# Tuning a nanobody against a sigma-70 region 4 protein

The surface this nanobody covers is mostly helical: aromatic and aliphatic side chains interspersed with lysines, running toward a C-terminal tail. It belongs to an RNA polymerase sigma-70 region 4 domain-containing protein from Caldisericota. Nothing here was assayed; every structure and every effect on binding is a model's prediction.

Target sequence: MKLKNSERTVIEEVFFRGKNITQISKDLKVSRSCINYRLKKGMTNLKKLIVEEIGVDNVERLIKSTIKLH

Starting nanobody: DVQLVESGGGLVQPGGSLRLSCAASGFTFEFYTVGWFRQAPGKEREFIGAINLFFDITYYAISERGRFTISRDNSKNTLYLQMNSLRPEDTAVYYCAAGLPFFNLSSDDSPYAYWGQGTLVTVSS

In silico complex, binder last:
């Protein structure tokens, strides 16, 4: 299982470049509804890939292990 | 166009309860980690807890001893903080924040965190 390039692109624009859907729509010349669809599908597929790769228990452990106790 | 708006703050007596709300707009709520921080006068901002909505994982700062509960209503894109047994030391501005679901929200290096403007909670007789 792998991410389509169109899905990965939108995920990168939102999460690593901080763009909103409107800006991505303008930048890629793709409708806002298509961007939303790609994002939703891509995030669903990404979640499956991560859970398949490391297991749901390990995801929780990794998320919690990055907490700095205060 | 990303916004987080806290509400529900106010004056409450010691021992009382209060529920804070954080309404989110401009993004798909369930793809983020959303959580609560507070900052008392003269103190550093303190992490309270968060829910990773993407993986459905809730976590709290170890200093929290079960008086505070985080919940959500995905249909309203809203996060809640239920605070019970309030004490004067809980007086602070309470902030909602949202960040990437792949990092712990309490991390100083969490990129692209969005913040609300805060809601004041005063616990006093």
């Amino acid at each position: 299982m792998k991410l389509k390039n169109s899905e990965r692109t939108v995920i990168e624009e939102v999460f690593f470049r901080g763009k909103n859907i409107t800006q991505i729509s303008k930048d890629l010349k793709v409708s806002r509804s298509c961007i939303n669809y790609r994002l939703k599908k891509g995030m669903t597929n990404l979640k499956k890939l991560i859970v398949e790769e490391i297991g749901v228990d390990n995801v929780e452990r990794l998320i919690k292990s990055t907490i700095k106790l205060h | 166009d990303v916004q987080l708006v806290e509400s529900g703050g106010g004056l409450v007596q010691p021992g009382g309860s209060l529920r804070l709300s954080c309404a989110a707009s401009g993004f798909t709520f369930e793809f983020y980690t959303v959580g609560w921080f507070r900052q008392a006068p003269g103190k550093e901002r303190e992490f309270i807890g968060a829910i990773n909505l993407f993986f459905d994982i809730t976590y709290y700062a170890i200093s929290e001893r079960g008086r505070f509960t985080i919940s959500r209503d995905n249909s309203k894109n809203t996060l809640y903080l239920q605070m019970n047994s309030l004490r004067p030391e809980d007086t602070a501005v309470y902030y909602c924040a949202a960040g990437l679901p792949f990092f712990n929200l309490s991390s100083d290096d969490s990129p692209y965190a969005y913040w609300g403007q805060g809601t004041l909670v005063t616990v006093s007789s």

Numbering runs sequentially along each chain rather than following an antibody scheme. Each candidate is built on the best design so far, called the template, and residues are the binder's unless marked as the target's.

## 1. S106→T

S106 in CDR3 has no steady contact with the target. Under S106→T, predicted binding is essentially unaffected, so the template stays.

Threonine finds no partner either, which probably explains why its extra methyl matters little. Elsewhere, framework F47 picks up target I67, while N104 loses its hydrogen bond to the backbone of target I63.

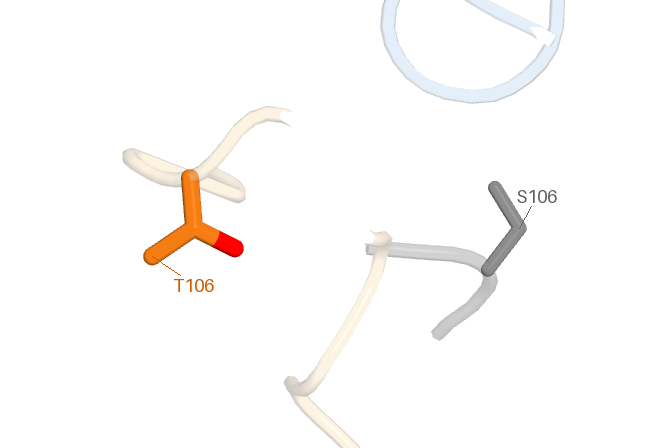
S106→T with the old binder laid onto the new pose, old side chain gray and new orange; target residues, otherwise blue, are too distant to appear. In every panel, a dashed line is a polar contact in that particular model; the text follows the consensus of the predictions, so the two can differ.

## 2. F31→V + Y59→F + S106→K

F31 in CDR1 rests against target L39, K40 and M43, Y59 in CDR2 lies on target I63 and K64, and S106 is free. Predicted affinity for this variant goes down.

The model cannot place the candidate reliably, leaving no new contacts to read. A smaller side chain at 31, a missing hydroxyl at 59 or added positive charge near a lysine-rich target could each contribute.

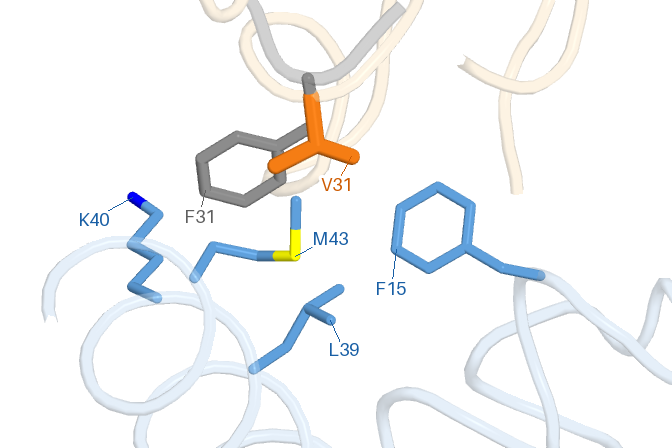
F31→V beside target F15, L39, K40 and M43.

## 3. F54→I + T58→I

In CDR2, F54 contacts target M43 and K47 and forms a backbone hydrogen bond to the latter; T58 only grazes target K64. What the pair does to modelled binding is weaken it.

No dependable pose emerges. Branched isoleucine may fit less well than a flat ring against long methionine and lysine side chains, though T58→I could share the blame.

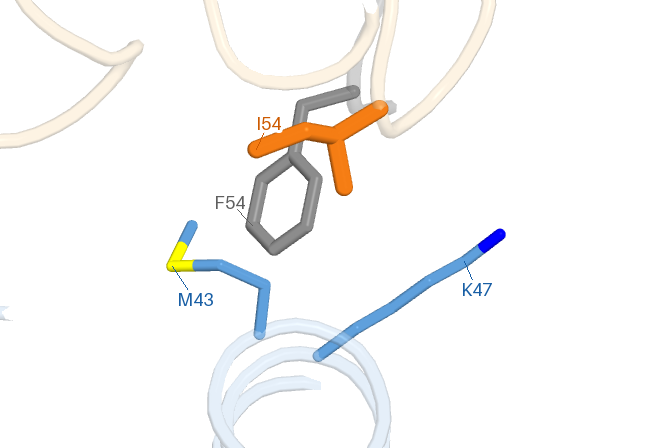
F54→I with target M43 and K47.

## 4. F54→I + F103→H + S106→R

F54 sits on target M43 and K47, while F103 and S106 in CDR3 lack steady partners. Compared with the template, this candidate shows a loss of predicted affinity.

Its placement is uncertain too. Sharing F54→I with the previous candidate makes the lost ring a suspect, but neither isolates it.

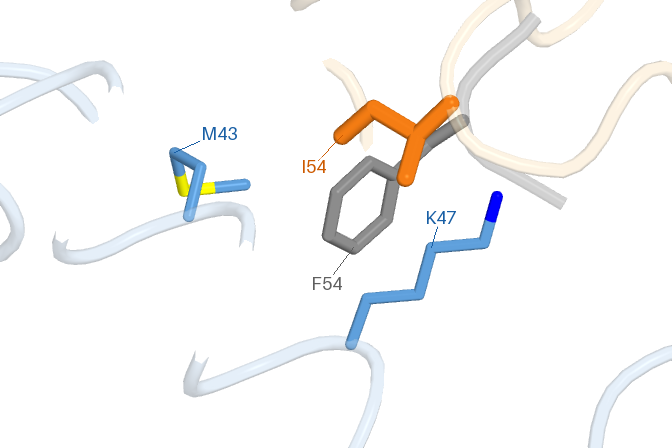
This candidate's F54→I next to target M43 and K47.

## 5. F31→T

This substitution replaces only the CDR1 ring lying against target L39, K40 and M43. Under F31→T, computed binding is worse.

There is no trustworthy pose, but the effect belongs to one position. Threonine is probably too short and polar to cover this greasy patch, and the similarly small valine in candidate 2 fits a need for bulk.

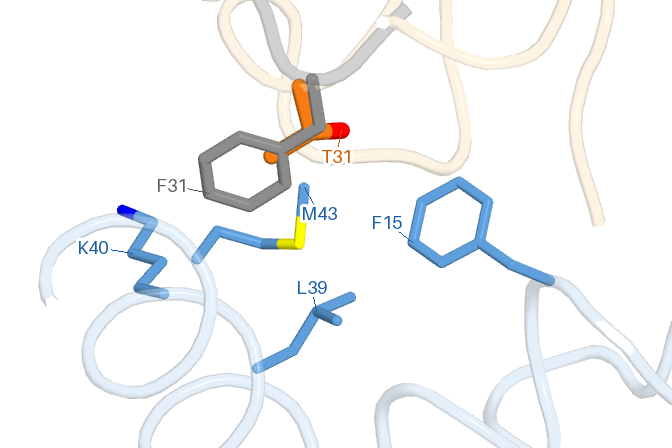
F31→T among target F15, L39, K40 and M43.

## 6. G26→N + N104→F

G26 in CDR1 has no steady contact. N104 in CDR3 hydrogen-bonds to the backbone of target I63 and leans on target T66. Predicted affinity for the double variant goes up, and it becomes the template.

The pose shifts, and F104 settles against target V59, L62 and I63, while N26 stays unengaged. F47, F55 and F102 gain target H70, I63 and M43 respectively, and I57 loses target V59. Burying a ring among aliphatic side chains plausibly outweighs the lost hydrogen bond, although G26→N may also help.

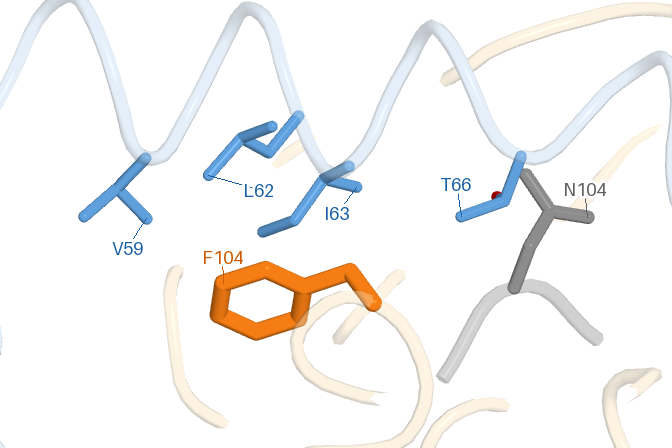
N104→F near target V59, L62, I63 and T66, with the old binder laid onto the new pose.

## 7. F55→I + F103→L

F55 in CDR2 spans target K47, I50, V59 and I63, and F103 now touches target T66 and H70. The predicted effect of these substitutions is to weaken binding severely.

The model settles on no clear arrangement. Both replacements remain hydrophobic, so size or shape seems to matter, perhaps especially at 55, where the ring bridges separate stretches of the target.

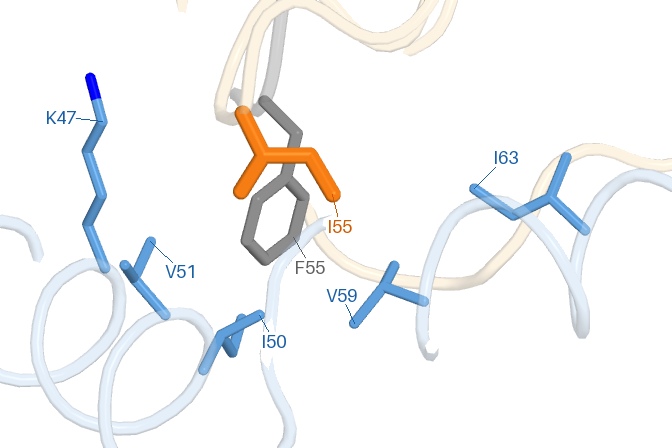
F55→I with target K47, I50, V51, V59 and I63.

## 8. Y59→R + D109→I + S110→L

Y59 lies along target I63, K64 and I67. In CDR3, D109 just brushes target L69 and S110 has no steady partner. Against the template, this candidate shows a large loss of computed affinity.

Its contacts cannot be assigned. Adding arginine near target K64 while removing an acid may be electrostatically costly, on top of losing the tyrosine's packing.

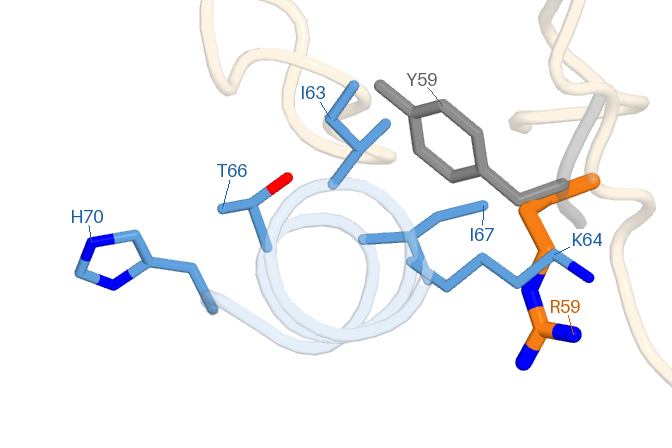
Y59→R beside target I63, K64, T66, I67 and H70.

## 9. T28→F + I57→W

T28 in CDR1 skims target L39, and I57 in CDR2 sits against target E60, I63 and K64. With both substitutions, binding is predicted to be far worse.

No convincing pose is found. Both new side chains are much bigger, so crowding at either site is a reasonable guess.

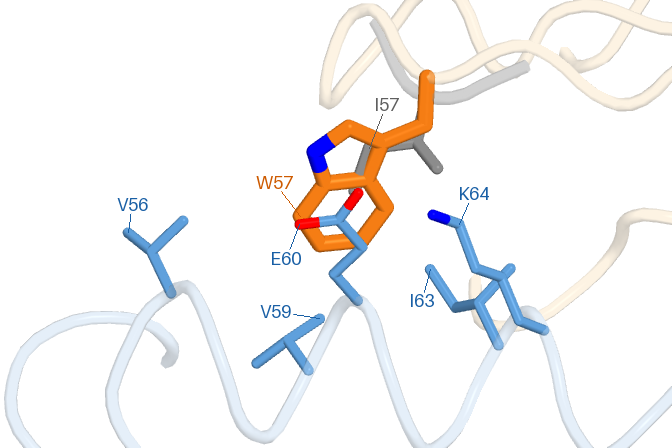
I57→W with target V56, V59, E60, I63 and K64.

## 10. N52→R + F104→N

N52 in CDR2 touches target I63, and F104 covers target V59, L62 and I63. Predicted affinity for this variant drops sharply.

The binding geometry is unresolved. Restoring asparagine at 104 presumably gives up the ring's hydrophobic packing, while a long, charged arginine at 52 looks ill suited to the same nonpolar patch.

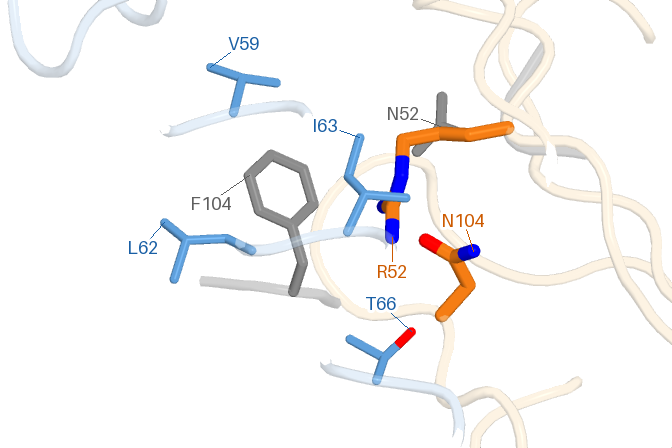
F104→N and N52→R near target V59, L62, I63 and T66, with the variant laid onto the earlier pose.

## 11. F54→D + F104→Y

F54 rests on target M43 and K47, and F104 on target V59, L62 and I63. What this pair does to expected binding is weaken it greatly.

Again there is no reliable pose. Aspartate could in principle pair with target K47, but it sacrifices a broad nonpolar face, and tyrosine may push a hydroxyl into an oily site. Either could account for the loss.

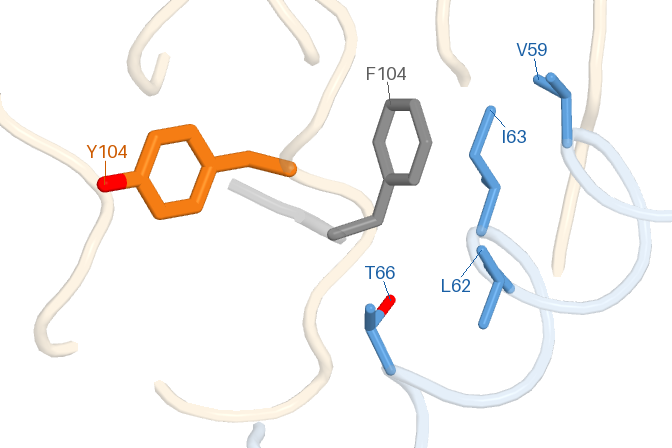
F104→Y near target V59, L62, I63 and T66, with the variant laid onto the earlier pose.

## 12. S110→R

S110 has no steady target contact in the template. By comparison, the binder carrying S110→R shows no real change in predicted affinity, and the substitution is not kept.

Arginine also stays unengaged. F102 trades target I50 for F16, and F103 trades target H70 for L69, exchanges that may roughly cancel.

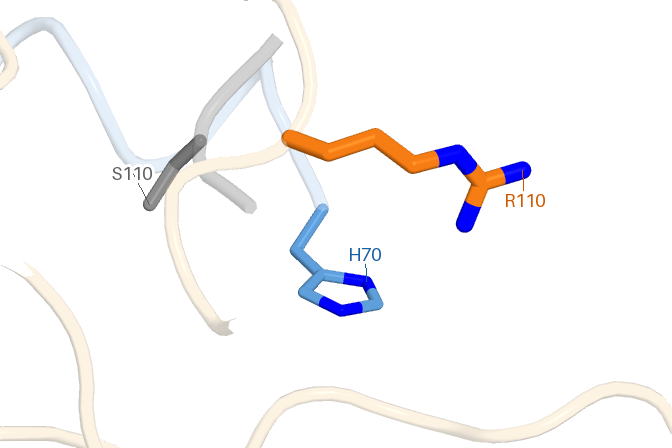
S110→R with target H70.

## 13. V34→I + I57→L + D108→M

V34 in CDR1 makes no steady contact, I57 meets target E60, I63 and K64, and D108 in CDR3 grazes target L69. Under these substitutions, modelled binding is better, and all three enter the template.

L57 keeps only target E60, and neither I34 nor M108 holds a contact. The gains lie elsewhere: E30 forms a salt bridge with target K40, T33 meets target I67, and framework R45 makes a backbone hydrogen bond to target H70. Meanwhile F47 loses target H70, and F102 loses target M43 and I50. The benefit may come from reseated loops, but no single substitution can take the credit.

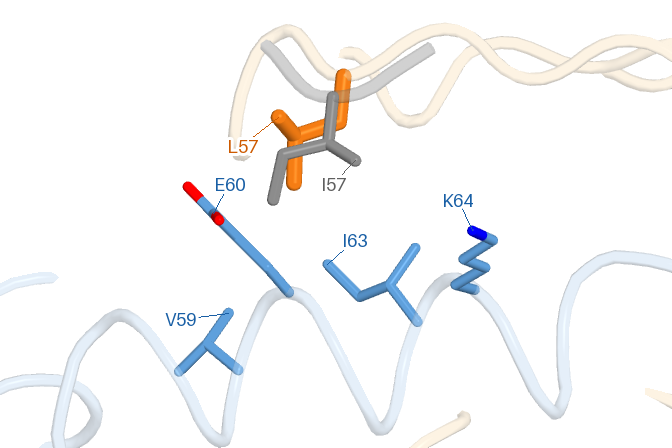
I57→L beside target V59, E60, I63 and K64.

## 14. Y32→F + N52→Q + F55→V

Y32 in CDR1 contacts target F15, N52 touches target I63, and F55 spans target K47, I50, V59 and I63. Predicted affinity for this variant falls steeply.

The model offers no firm placement. As in candidate 7, a smaller branched residue at 55 probably leaves hydrophobic surface uncovered, though both cases involve other substitutions.

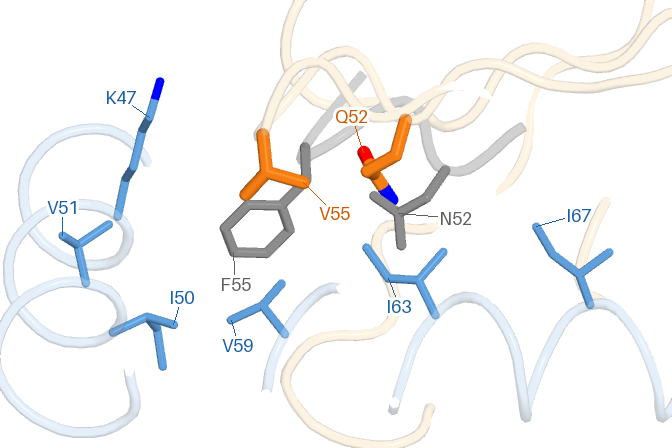
F55→V and N52→Q with target K47, I50, V51, V59, I63 and I67.

## 15. F103→N

In the current template, F103 lies against target T66 and I67. What F103→N does to predicted binding is strengthen it, so it is carried forward.

N103 has no steady partner, and the contacts do not explain the gain. A smaller, polar residue might simply let CDR3 sit more comfortably.

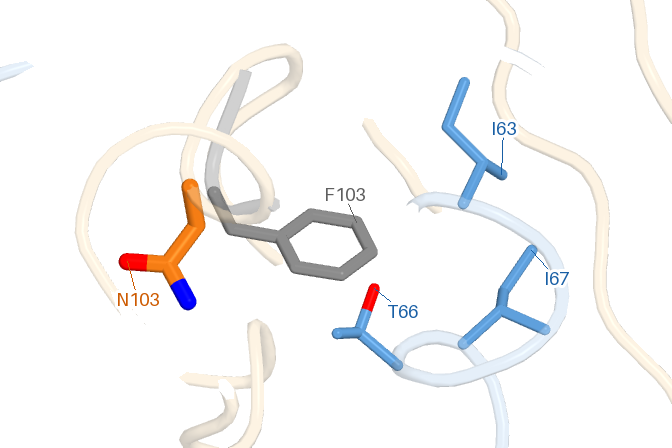
F103→N near target I63, T66 and I67.

## 16. L100→P + F104→P + M108→P

Within CDR3, L100 contacts target F15 and F16, F104 covers target V59, L62 and I63, and M108 is free. Relative to the template, this candidate shows a large loss of predicted affinity.

The pose shifts. P100 retains only target F15, and P104 scarcely reaches target L62 and T66. The salt bridge from E30 to target K40 disappears, as do the contacts of T33 with target I67 and F37 with target H70. F31, L57 and F102 gain target K40, I63 and M43 respectively, apparently too little to compensate. The prolines likely both remove packing surface and constrain the loop's backbone.

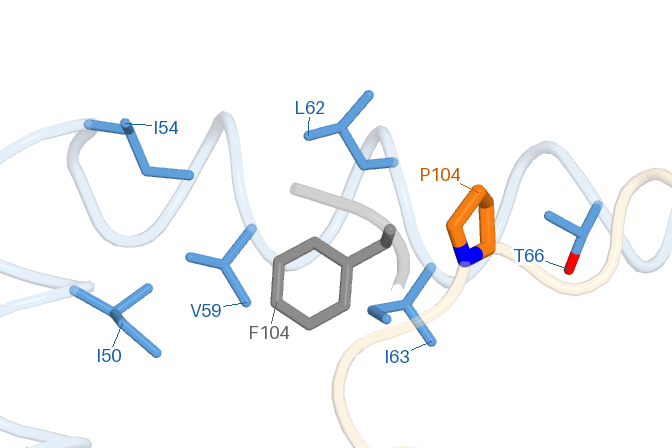
F104→P with target I50, I54, V59, L62, I63 and T66.

## The resulting design and what this target wants

Candidate 15 is the best overall, carrying G26→N + V34→I + I57→L + F103→N + N104→F + D108→M. It is predicted to bind far better than the starting nanobody, with moderate confidence in the modelled interface.

Final sequence: DVQLVESGGGLVQPGGSLRLSCAASNFTFEFYTIGWFRQAPGKEREFIGAINLFFDLTYYAISERGRFTISRDNSKNTLYLQMNSLRPEDTAVYYCAAGLPFNFLSSMDSPYAYWGQGTLVTVSS

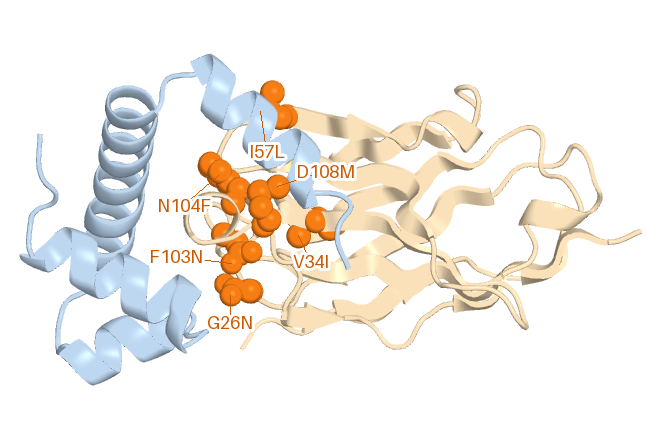
The final complex, target pale blue and binder pale orange, with side chains that differ from the start as orange spheres.

The predictions favor aromatic side chains spread across the target's hydrophobic helical faces. F31 covers target F15, L39 and M43, and its value is supported by a single substitution. The evidence for the other rings comes from combined changes: F54 on target M43, L46 and K47; F55 between target I50 and I63; Y59 along target I63, K64 and I67; and F104 on target V59, L62 and I63.

Around that core, Y32, L100, P101 and F102 gather on target F15, E30 pairs with target K40, and S110, Y112 and framework residues hold the target's tail. The model prefers asparagine to phenylalanine at 103 and is indifferent to threonine at 106 or arginine at 110.

It disfavors combinations that shrink the core rings or replace them with charges, put bulky aromatics at 28 and 57, or load CDR3 with prolines. Hydrophobic bulk appears to pay only where the target offers a patch of matching shape.